# Mutating a minibinder against oxidoreductase ylbE

A methionine, with its long, flexible, oily side chain, sits on a helix beside a β-strand in oxidoreductase ylbE from Candidatus Burkholderia verschuerenii. That helix, the strand and the following loop form the site for a 64-residue minibinder. All structures and changes in binding here come from computation, and none from measurement.

The target, possibly one domain of the protein: MSSMKVLLIGAHGRTGRLIARRLHEQAVPFRALLRKSAHKSEFAAMGAEIVLGDLTHDFSHAFDDITHVVYAAGSAETEGVLQEREIDRDAVMRTADYAKRRRVHQLIVVSALSAYHPERNPLSLRH

The starting binder: MEKFLNAIPVIVWDVETNTAVVYYFDGETGELLEEKKADSFEEAKEVLEDFRERLEEYLEWLAQ

A model of the two together, with the target as the first chain:
């Protein structure tokens, strides 16, 4: 398999939007996993294939024909949101499991350790 | 530890070989600050969690 297809998890977040913009600029085909259809048009304008899903439930349907997964959910927000941290931990484990079962080539996890300066992430600075 | 306050860690996991690298990028400049190899996704997560715990302890110290 020589063609790349990226699954972007956490696309509507601060970091996810930056990643989506970069994928679009680099003409990398990608699928955006969105919780709500209200966000579809933003990502469709960037050429993304849209799939709806919820990280708290089964989202393995998003992994069809995917070679690389970028997980960016919760990476920019760490303060005062315990519920999101618990969901993020479980969702990362499920993502890894789906990637293994679907024989995805790589999983890239962008962590939210930038508690002081979440607006500065490495994907926006890769230029 | 101060230079890592603005760091953004990235795990890159090769699913087939079950090998990984944990990269730490400067969140302001995008420069690679450090990288650590891991022999599995689980090990990469442990590396990141250990680092996260130390960073949280440092932040709590600063807030005293």
């Amino acid at each position: 398999m020589s063609s790349m297809k990226v699954l972007l998890i956490g696309a509507h977040g601060r970091t996810g939007r930056l990643i989506a913009r970069r994928l679009h600029e680099q003409a990398v085909p990608f699928r955006a996993l969105l919780r709500k259809s209200a966000h579809k048009s933003e990502f469709a304008a960037m050429g993304a294939e849209i799939v709806l899903g919820d990280l708290t439930h089964d989202f393995s349907h998003a992994f069809d024909d995917i070679t690389h997964v970028v997980y960016a959910a919760g990476s920019a927000e760490t303060e005062g949101v315990l519920q999101e941290r618990e969901i993020d931990r479980d969702a990362v484990m499920r993502t890894a499991d789906y990637a293994k079962r679907r024989r995805v080539h790589q999983l890239i996890v962008v962590s939210a350790l930038s508690a002081y300066h979440p607006e500065r992430n490495p994907l926006s600075l890769r230029h | 530890m101060e230079k890592f306050l603005n760091a953004i860690p990235v795990i890159v996991w090769d699913v087939e070989t079950n090998t990984a690298v944990v990269y730490y990028f400067d969140g302001e400049t995008g420069e690679l600050l450090e990288e650590k190899k891991a022999d599995s996704f689980e090990e990469a997560k442990e590396v990141l969690e250990d680092f996260r715990e130390r960073l949280e302890e440092y932040l709590e110290w600063l807030a005293q």

In the starting model, the binder's first strand pairs with the target's strand through backbone hydrogen bonds from P9 to S111, I11 to V109 and W13 to L107. Binder F41 packs against target V92, A96, L107 and V109, and binder K45 against the methionine, M93. Throughout, residues numbered up to 64 are the binder's and higher ones the target's. Each variant is made from the running best and compared with it.

1. Do L5I, I11T, W13H and L48A together weaken the binder? Result: Yes, it is predicted to be weaker. On the first strand, T11 and H13 keep their backbone hydrogen bonds, but the smaller histidine loses tryptophan's packing on target A96. A48 gives up a slight touch on S111, and I5 only grazes A115. Reduced nonpolar contact is a plausible cause, though no single mutation is isolated.

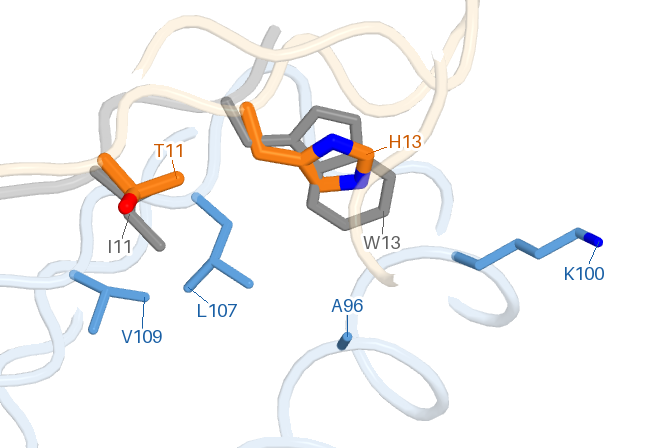
W13H and I11T beside target A96, K100, L107 and V109, with old side chains gray, new ones orange and target residues blue. In every panel, a dashed line is a polar contact in that particular model; the text follows the consensus of the predictions, so the two can differ.

2. Do V12I, W13Y, T19S and E28D damage the interface? Result: No, predicted binding holds about level, and the starting design stays. Y13 keeps the hydrogen bond and packing with target L107 while trading A96 for K100, so another large ring seems acceptable. I12 only brushes the target strand, where valine packs on I108. Positions 19 and 28 make no steady contact before or after.

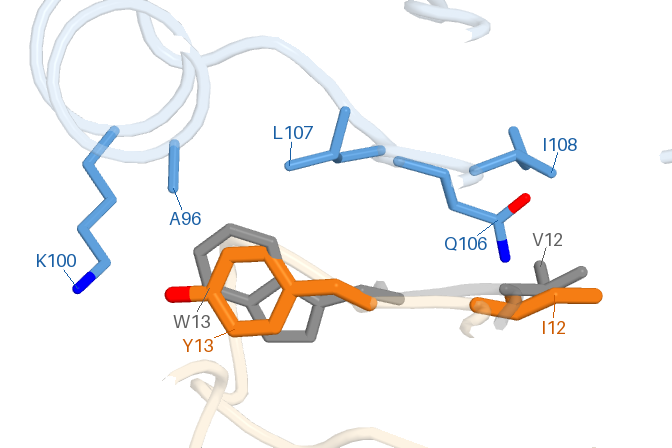
W13Y and V12I near target A96, K100 and Q106 to I108.

3. What do L5I, V15A, F41V and L48V do to binding? Result: They greatly impair predicted binding. The variant has no reliable placement on the target, so only the old contacts offer clues. V15, in a loop, nestles among target A99, K100 and V104 to Q106, while F41 bridges the target's helix and strand. Shrinking both probably removes too much buried surface.

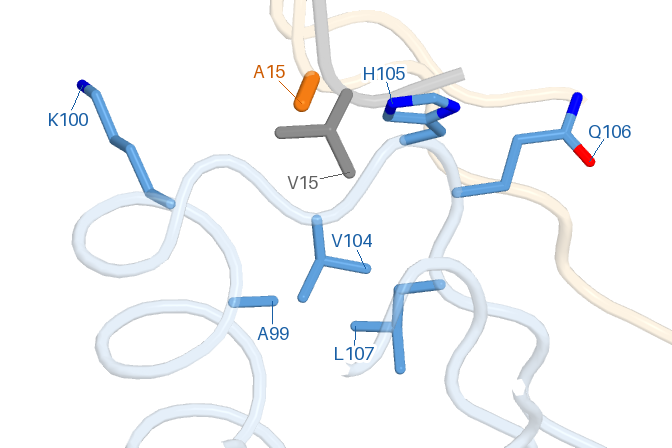
V15A with target A99, K100 and V104 to L107.

4. Would ordering A7N with I11F give a better binder? Result: No, a far worse one is predicted, with no trustworthy bound arrangement. In the running best, A7 grazes target L113 and I11 pairs with V109. A bulky ring in the middle of the paired strand may not fit, although the polar N7 could also contribute.

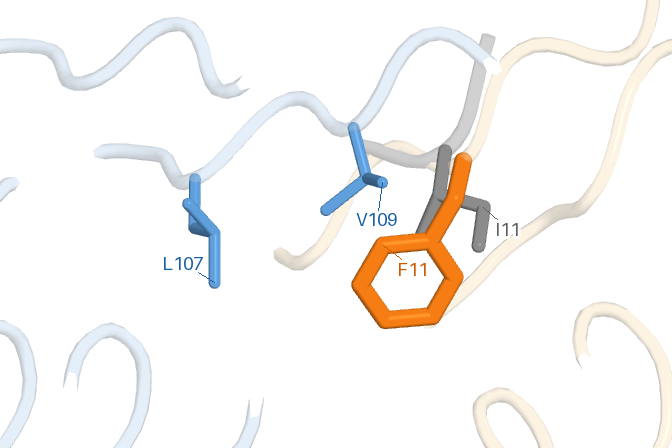
I11F next to target L107 and V109.

5. Is the binder weaker with V10I and K45Y? Result: Not weaker; it is predicted to be stronger, and becomes the running best. On the binder's helix, lysine packs only on target M93, whereas Y45 covers R89, V92 and M93. A broad ring suits these nonpolar side chains and arginine's hydrocarbon stem. I10, like valine, touches the target strand lightly, while I11 gains packing on V109 and F41 on M93. The contacts suggest tyrosine as the main contributor.

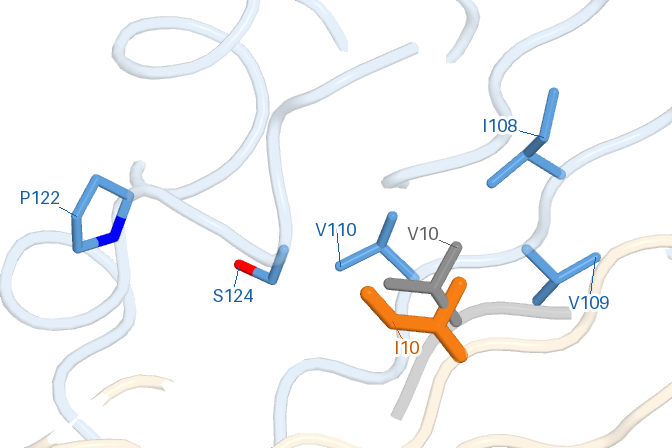
V10I near target I108 to V110, P122 and S124.

6. Does the interface suffer from I8L, D14Q, F25I and E56A? Result: No, modelled binding stays about the same, and variant 5 remains the running best. L8 trades target Y116 and N121 for V110 and A112. Q14 gains a hydrogen bond to Q106, while A56 loses a salt bridge to R85. Neither F25 nor I25 makes steady contact. Gains and losses may cancel.

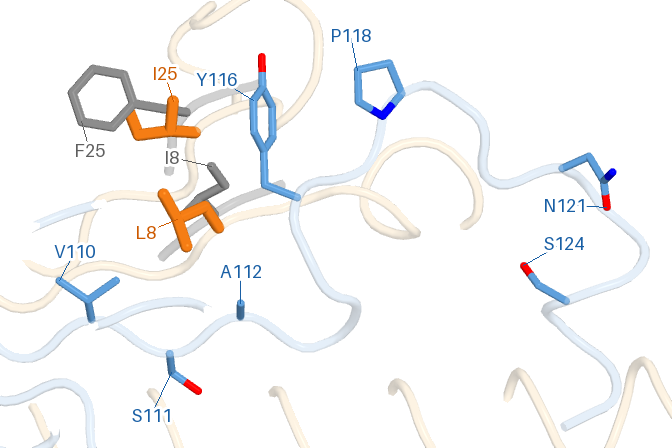
I8L and F25I near target V110, A112, Y116 and N121.

7. How do L5K, V12A, F25Y and E56R affect binding? Result: They enhance predicted binding, and all four are carried forward in the new running best. On the second strand, Y25 packs on target N121 and P122, where phenylalanine has no steady contact. Binder I8 gains A112, and E28 gains a backbone hydrogen bond to R120. A12 gives up firm packing on I108, R56 loses the R85 salt bridge, and K5 grazes S114. Closer seating against the target loop may outweigh the losses.

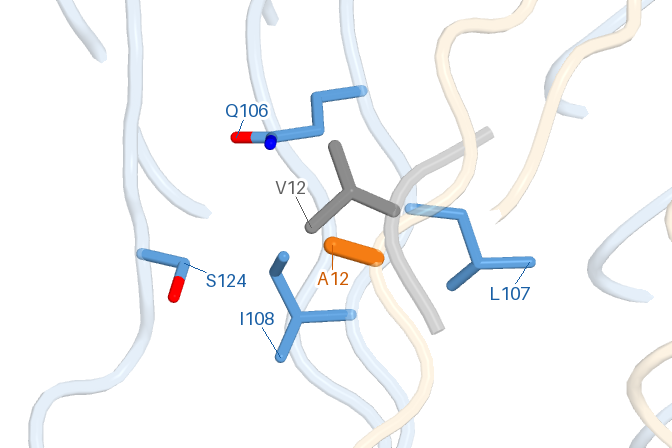
V12A facing target Q106 to I108 and S124.

8. Are D26S and G30Q worth ordering for a better binder? Result: No, the prediction is far worse. S26 loses the backbone hydrogen bond to target N121, and Q30 loses glycine's light touch on R120 and N121. Binder I8 and Y25 also lose loop contacts. Aspartate and glycine often stabilize turns, so replacing them may reshape the part of the binder that meets this loop.

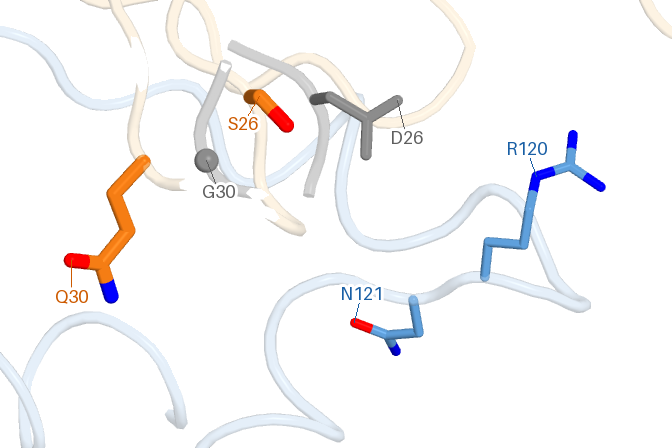
G30Q and D26S beside target R120 and N121.

9. Do A12V, Y25F, Y45R and R56E make a weaker binder? Result: Yes, a much weaker one is predicted, and it shifts on the target. V12 regains I108, but F25 loses N121 and P122, and R45 keeps only M93 of tyrosine's partners. E56 makes no steady contact. Arginine may also be repelled by target R89. Both tyrosines go at once, so their contributions cannot be separated.

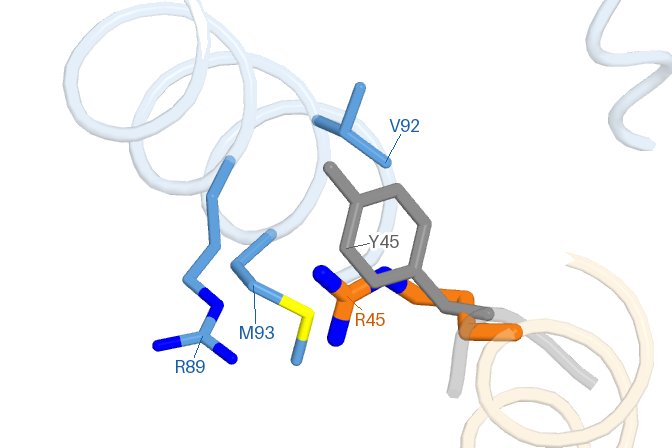
Y45R with target R89, V92 and M93.

10. Is the interface harmed by A12Q, E16A, E49I and R52A? Result: Yes, computed binding suffers greatly. Q12 gains a hydrogen bond to target Q106, but A52, on the helix, loses arginine's bond to S111 while keeping L113. Contacts at 16 and 49 are unchanged. Binder I8, I10 and Y25 each lose a packing partner, suggesting that the larger residue at 12 or the missing arginine unsettles the fit.

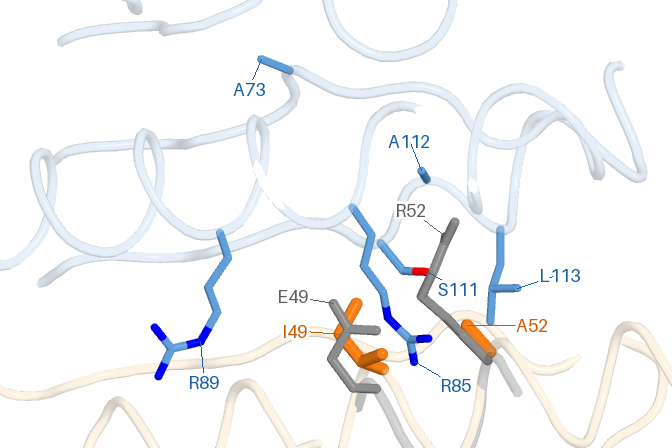
R52A and E49I near target R85, R89, S111 and L113.

11. What effect do K5E and Y23D have on binding? Result: They leave predicted binding about unchanged, and variant 7 stays. Position 5 grazes target S114 with either charge, and D23 loses only a faint contact with S124. Both positions seem too peripheral to matter much.

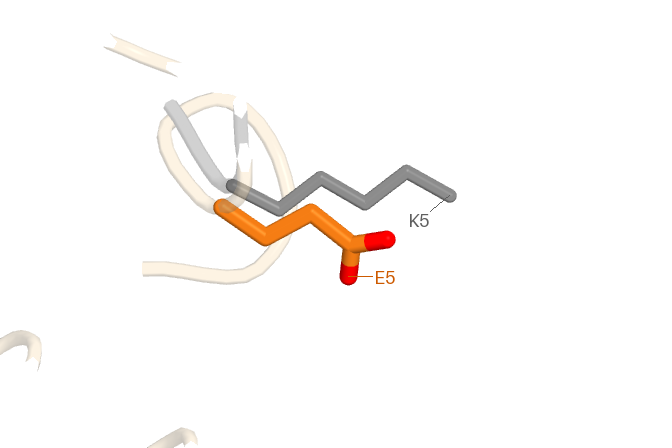
K5E, with no target residue close enough to be drawn.

12. Would an order for W13L, E28R, E49Q and R52T bring a better binder? Result: No, a worse one is expected. L13 retains target L107 but loses A96, as histidine does in variant 1. T52 cannot keep the hydrogen bond to S111, and binder Y25 comes off N121 and P122. R28 preserves the backbone bond to R120, and Q49 merely brushes R85. The shorter side chains at 13 and 52 are the likeliest causes.

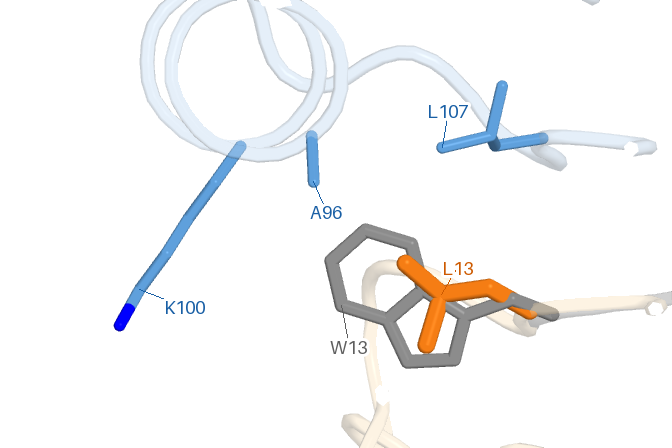
W13L near target A96, K100 and L107.

13. Does the binder weaken with A12L and F41L? Result: Yes, it is predicted to be far weaker. F41 packs on target V92, M93, A96, L107 and V109, while leucine reaches only M93. L12 packs on Q106, but binder I8, I11 and Y25 lose contacts. Leucine apparently underfills the space between the target's helix and strand, and bulk at 12 may add to the loss.

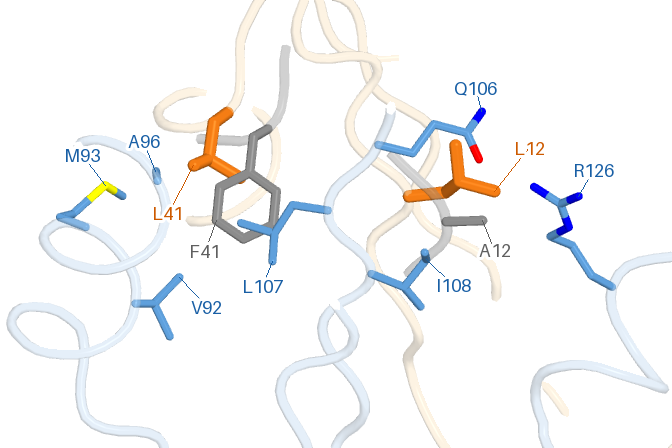
F41L and A12L near target V92, M93, A96 and Q106 to I108.

14. Do I11L, E16N, L48A and R52H hurt the interface? Result: Yes, predicted binding falls sharply, and the binder moves. L11 and A48 now pack on target L113 instead of V109 and S111, respectively. H52 bonds to R85 instead of S111, while N16 remains peripheral. Binder P9 loses its backbone bond to S111, so the new contacts seem to come at the expense of strand pairing.

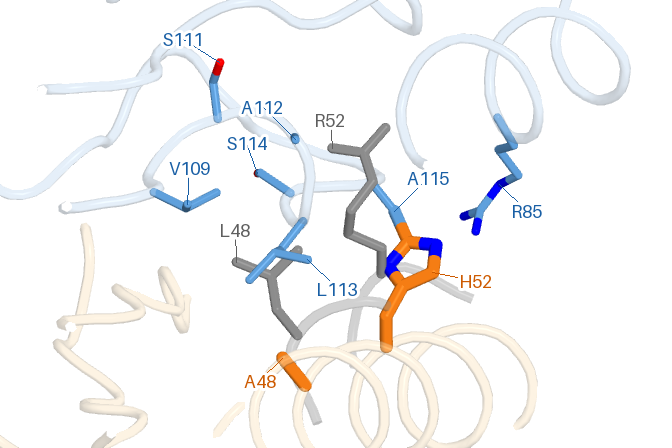
R52H and L48A near target R85, S111, L113 and A115.

15. What becomes of binding with I11Y and R52L? Result: It is severely impaired in the prediction, which finds no dependable docking. In the running best, I11 both pairs with and packs on target V109, and R52 hydrogen-bonds to S111, which a leucine side chain cannot do. As in variant 4, a ring at 11 may crowd the paired strands.

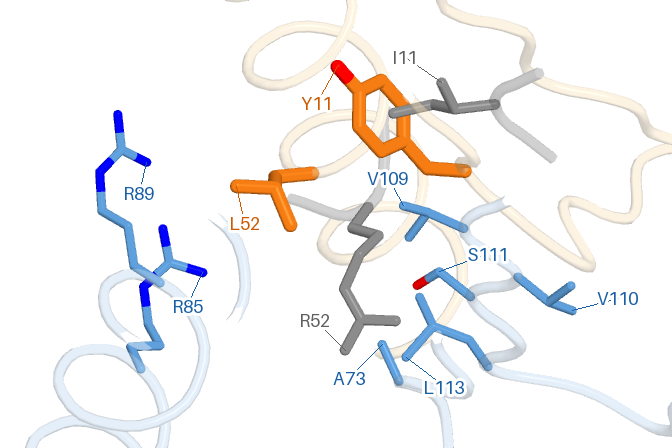
R52L and I11Y laid onto the earlier design's pose, near target R85, R89, V109, S111 and L113.

16. Would ordering I10M and D26P improve on the running best? Result: No, the modelled binder is far worse and sits differently. M10 only brushes the target strand, where isoleucine packs on V110. P26 loses the bond to N121, and binder I8 and Y25 lose loop contacts, echoing variant 8. Proline lacks a backbone NH and may distort the second strand. New helix contacts with target L82 and E84 do not appear to compensate.

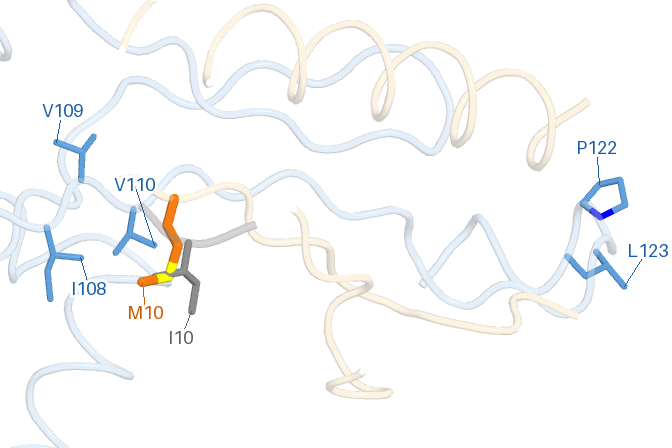
I10M near target I108 to V110, P122 and L123.

17. Is binding weaker with I10V and W13Y? Result: Not weaker, just about equivalent in the prediction, so the running best stays. V10 packs on target V110 as isoleucine does. Y13 again trades A96 for K100, and binder E42 and R52 gain salt bridges to K100 and E84. Valine's adequacy here supports, without proving, the idea that K45Y drives the gain in variant 5.

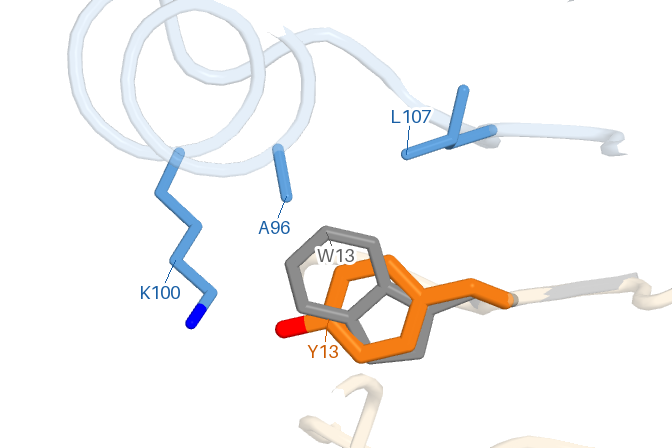
W13Y beside target A96, K100 and L107.

The overall best is variant 7, carrying L5K, V10I, V12A, F25Y, K45Y and E56R. It is predicted to bind far better than the start, with a confidently modelled interface.

Its sequence: MEKFKNAIPIIAWDVETNTAVVYYYDGETGELLEEKKADSFEEAYEVLEDFRERLREYLEWLAQ

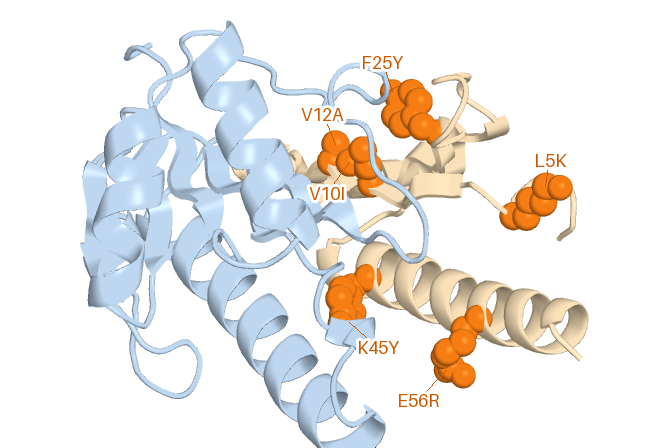
The final complex, with the target pale blue, the binder pale orange and side chains that differ from the start as orange spheres.

What does this target want from a binder? Because mutations come in groups, each preference is an inference. The predictions favor a strand paired with target L107 to S111, with valine or isoleucine at binder position 10, isoleucine at 11, probably alanine at 12, and tryptophan or tyrosine at 13. V15 covers the end of the site near target H105.

From the binder's helix, they favor F41 between the target's helix and strand, Y45 across R89, V92 and M93, and L48 and R52 at S111. The target loop is best met by I8 on A112 and Y116, Y25 on N121 and P122, and backbone hydrogen bonds involving D26 and E28, with glycine kept at 30. Positions 5 and 23 appear tolerant.

The predictions argue against rings at 11, long side chains at 12, histidine or leucine at 13, smaller residues at 41, 48 or 52, and serine or proline at 26. A new hydrogen bond or salt bridge appears to offer little when strand pairing or packing is lost with it.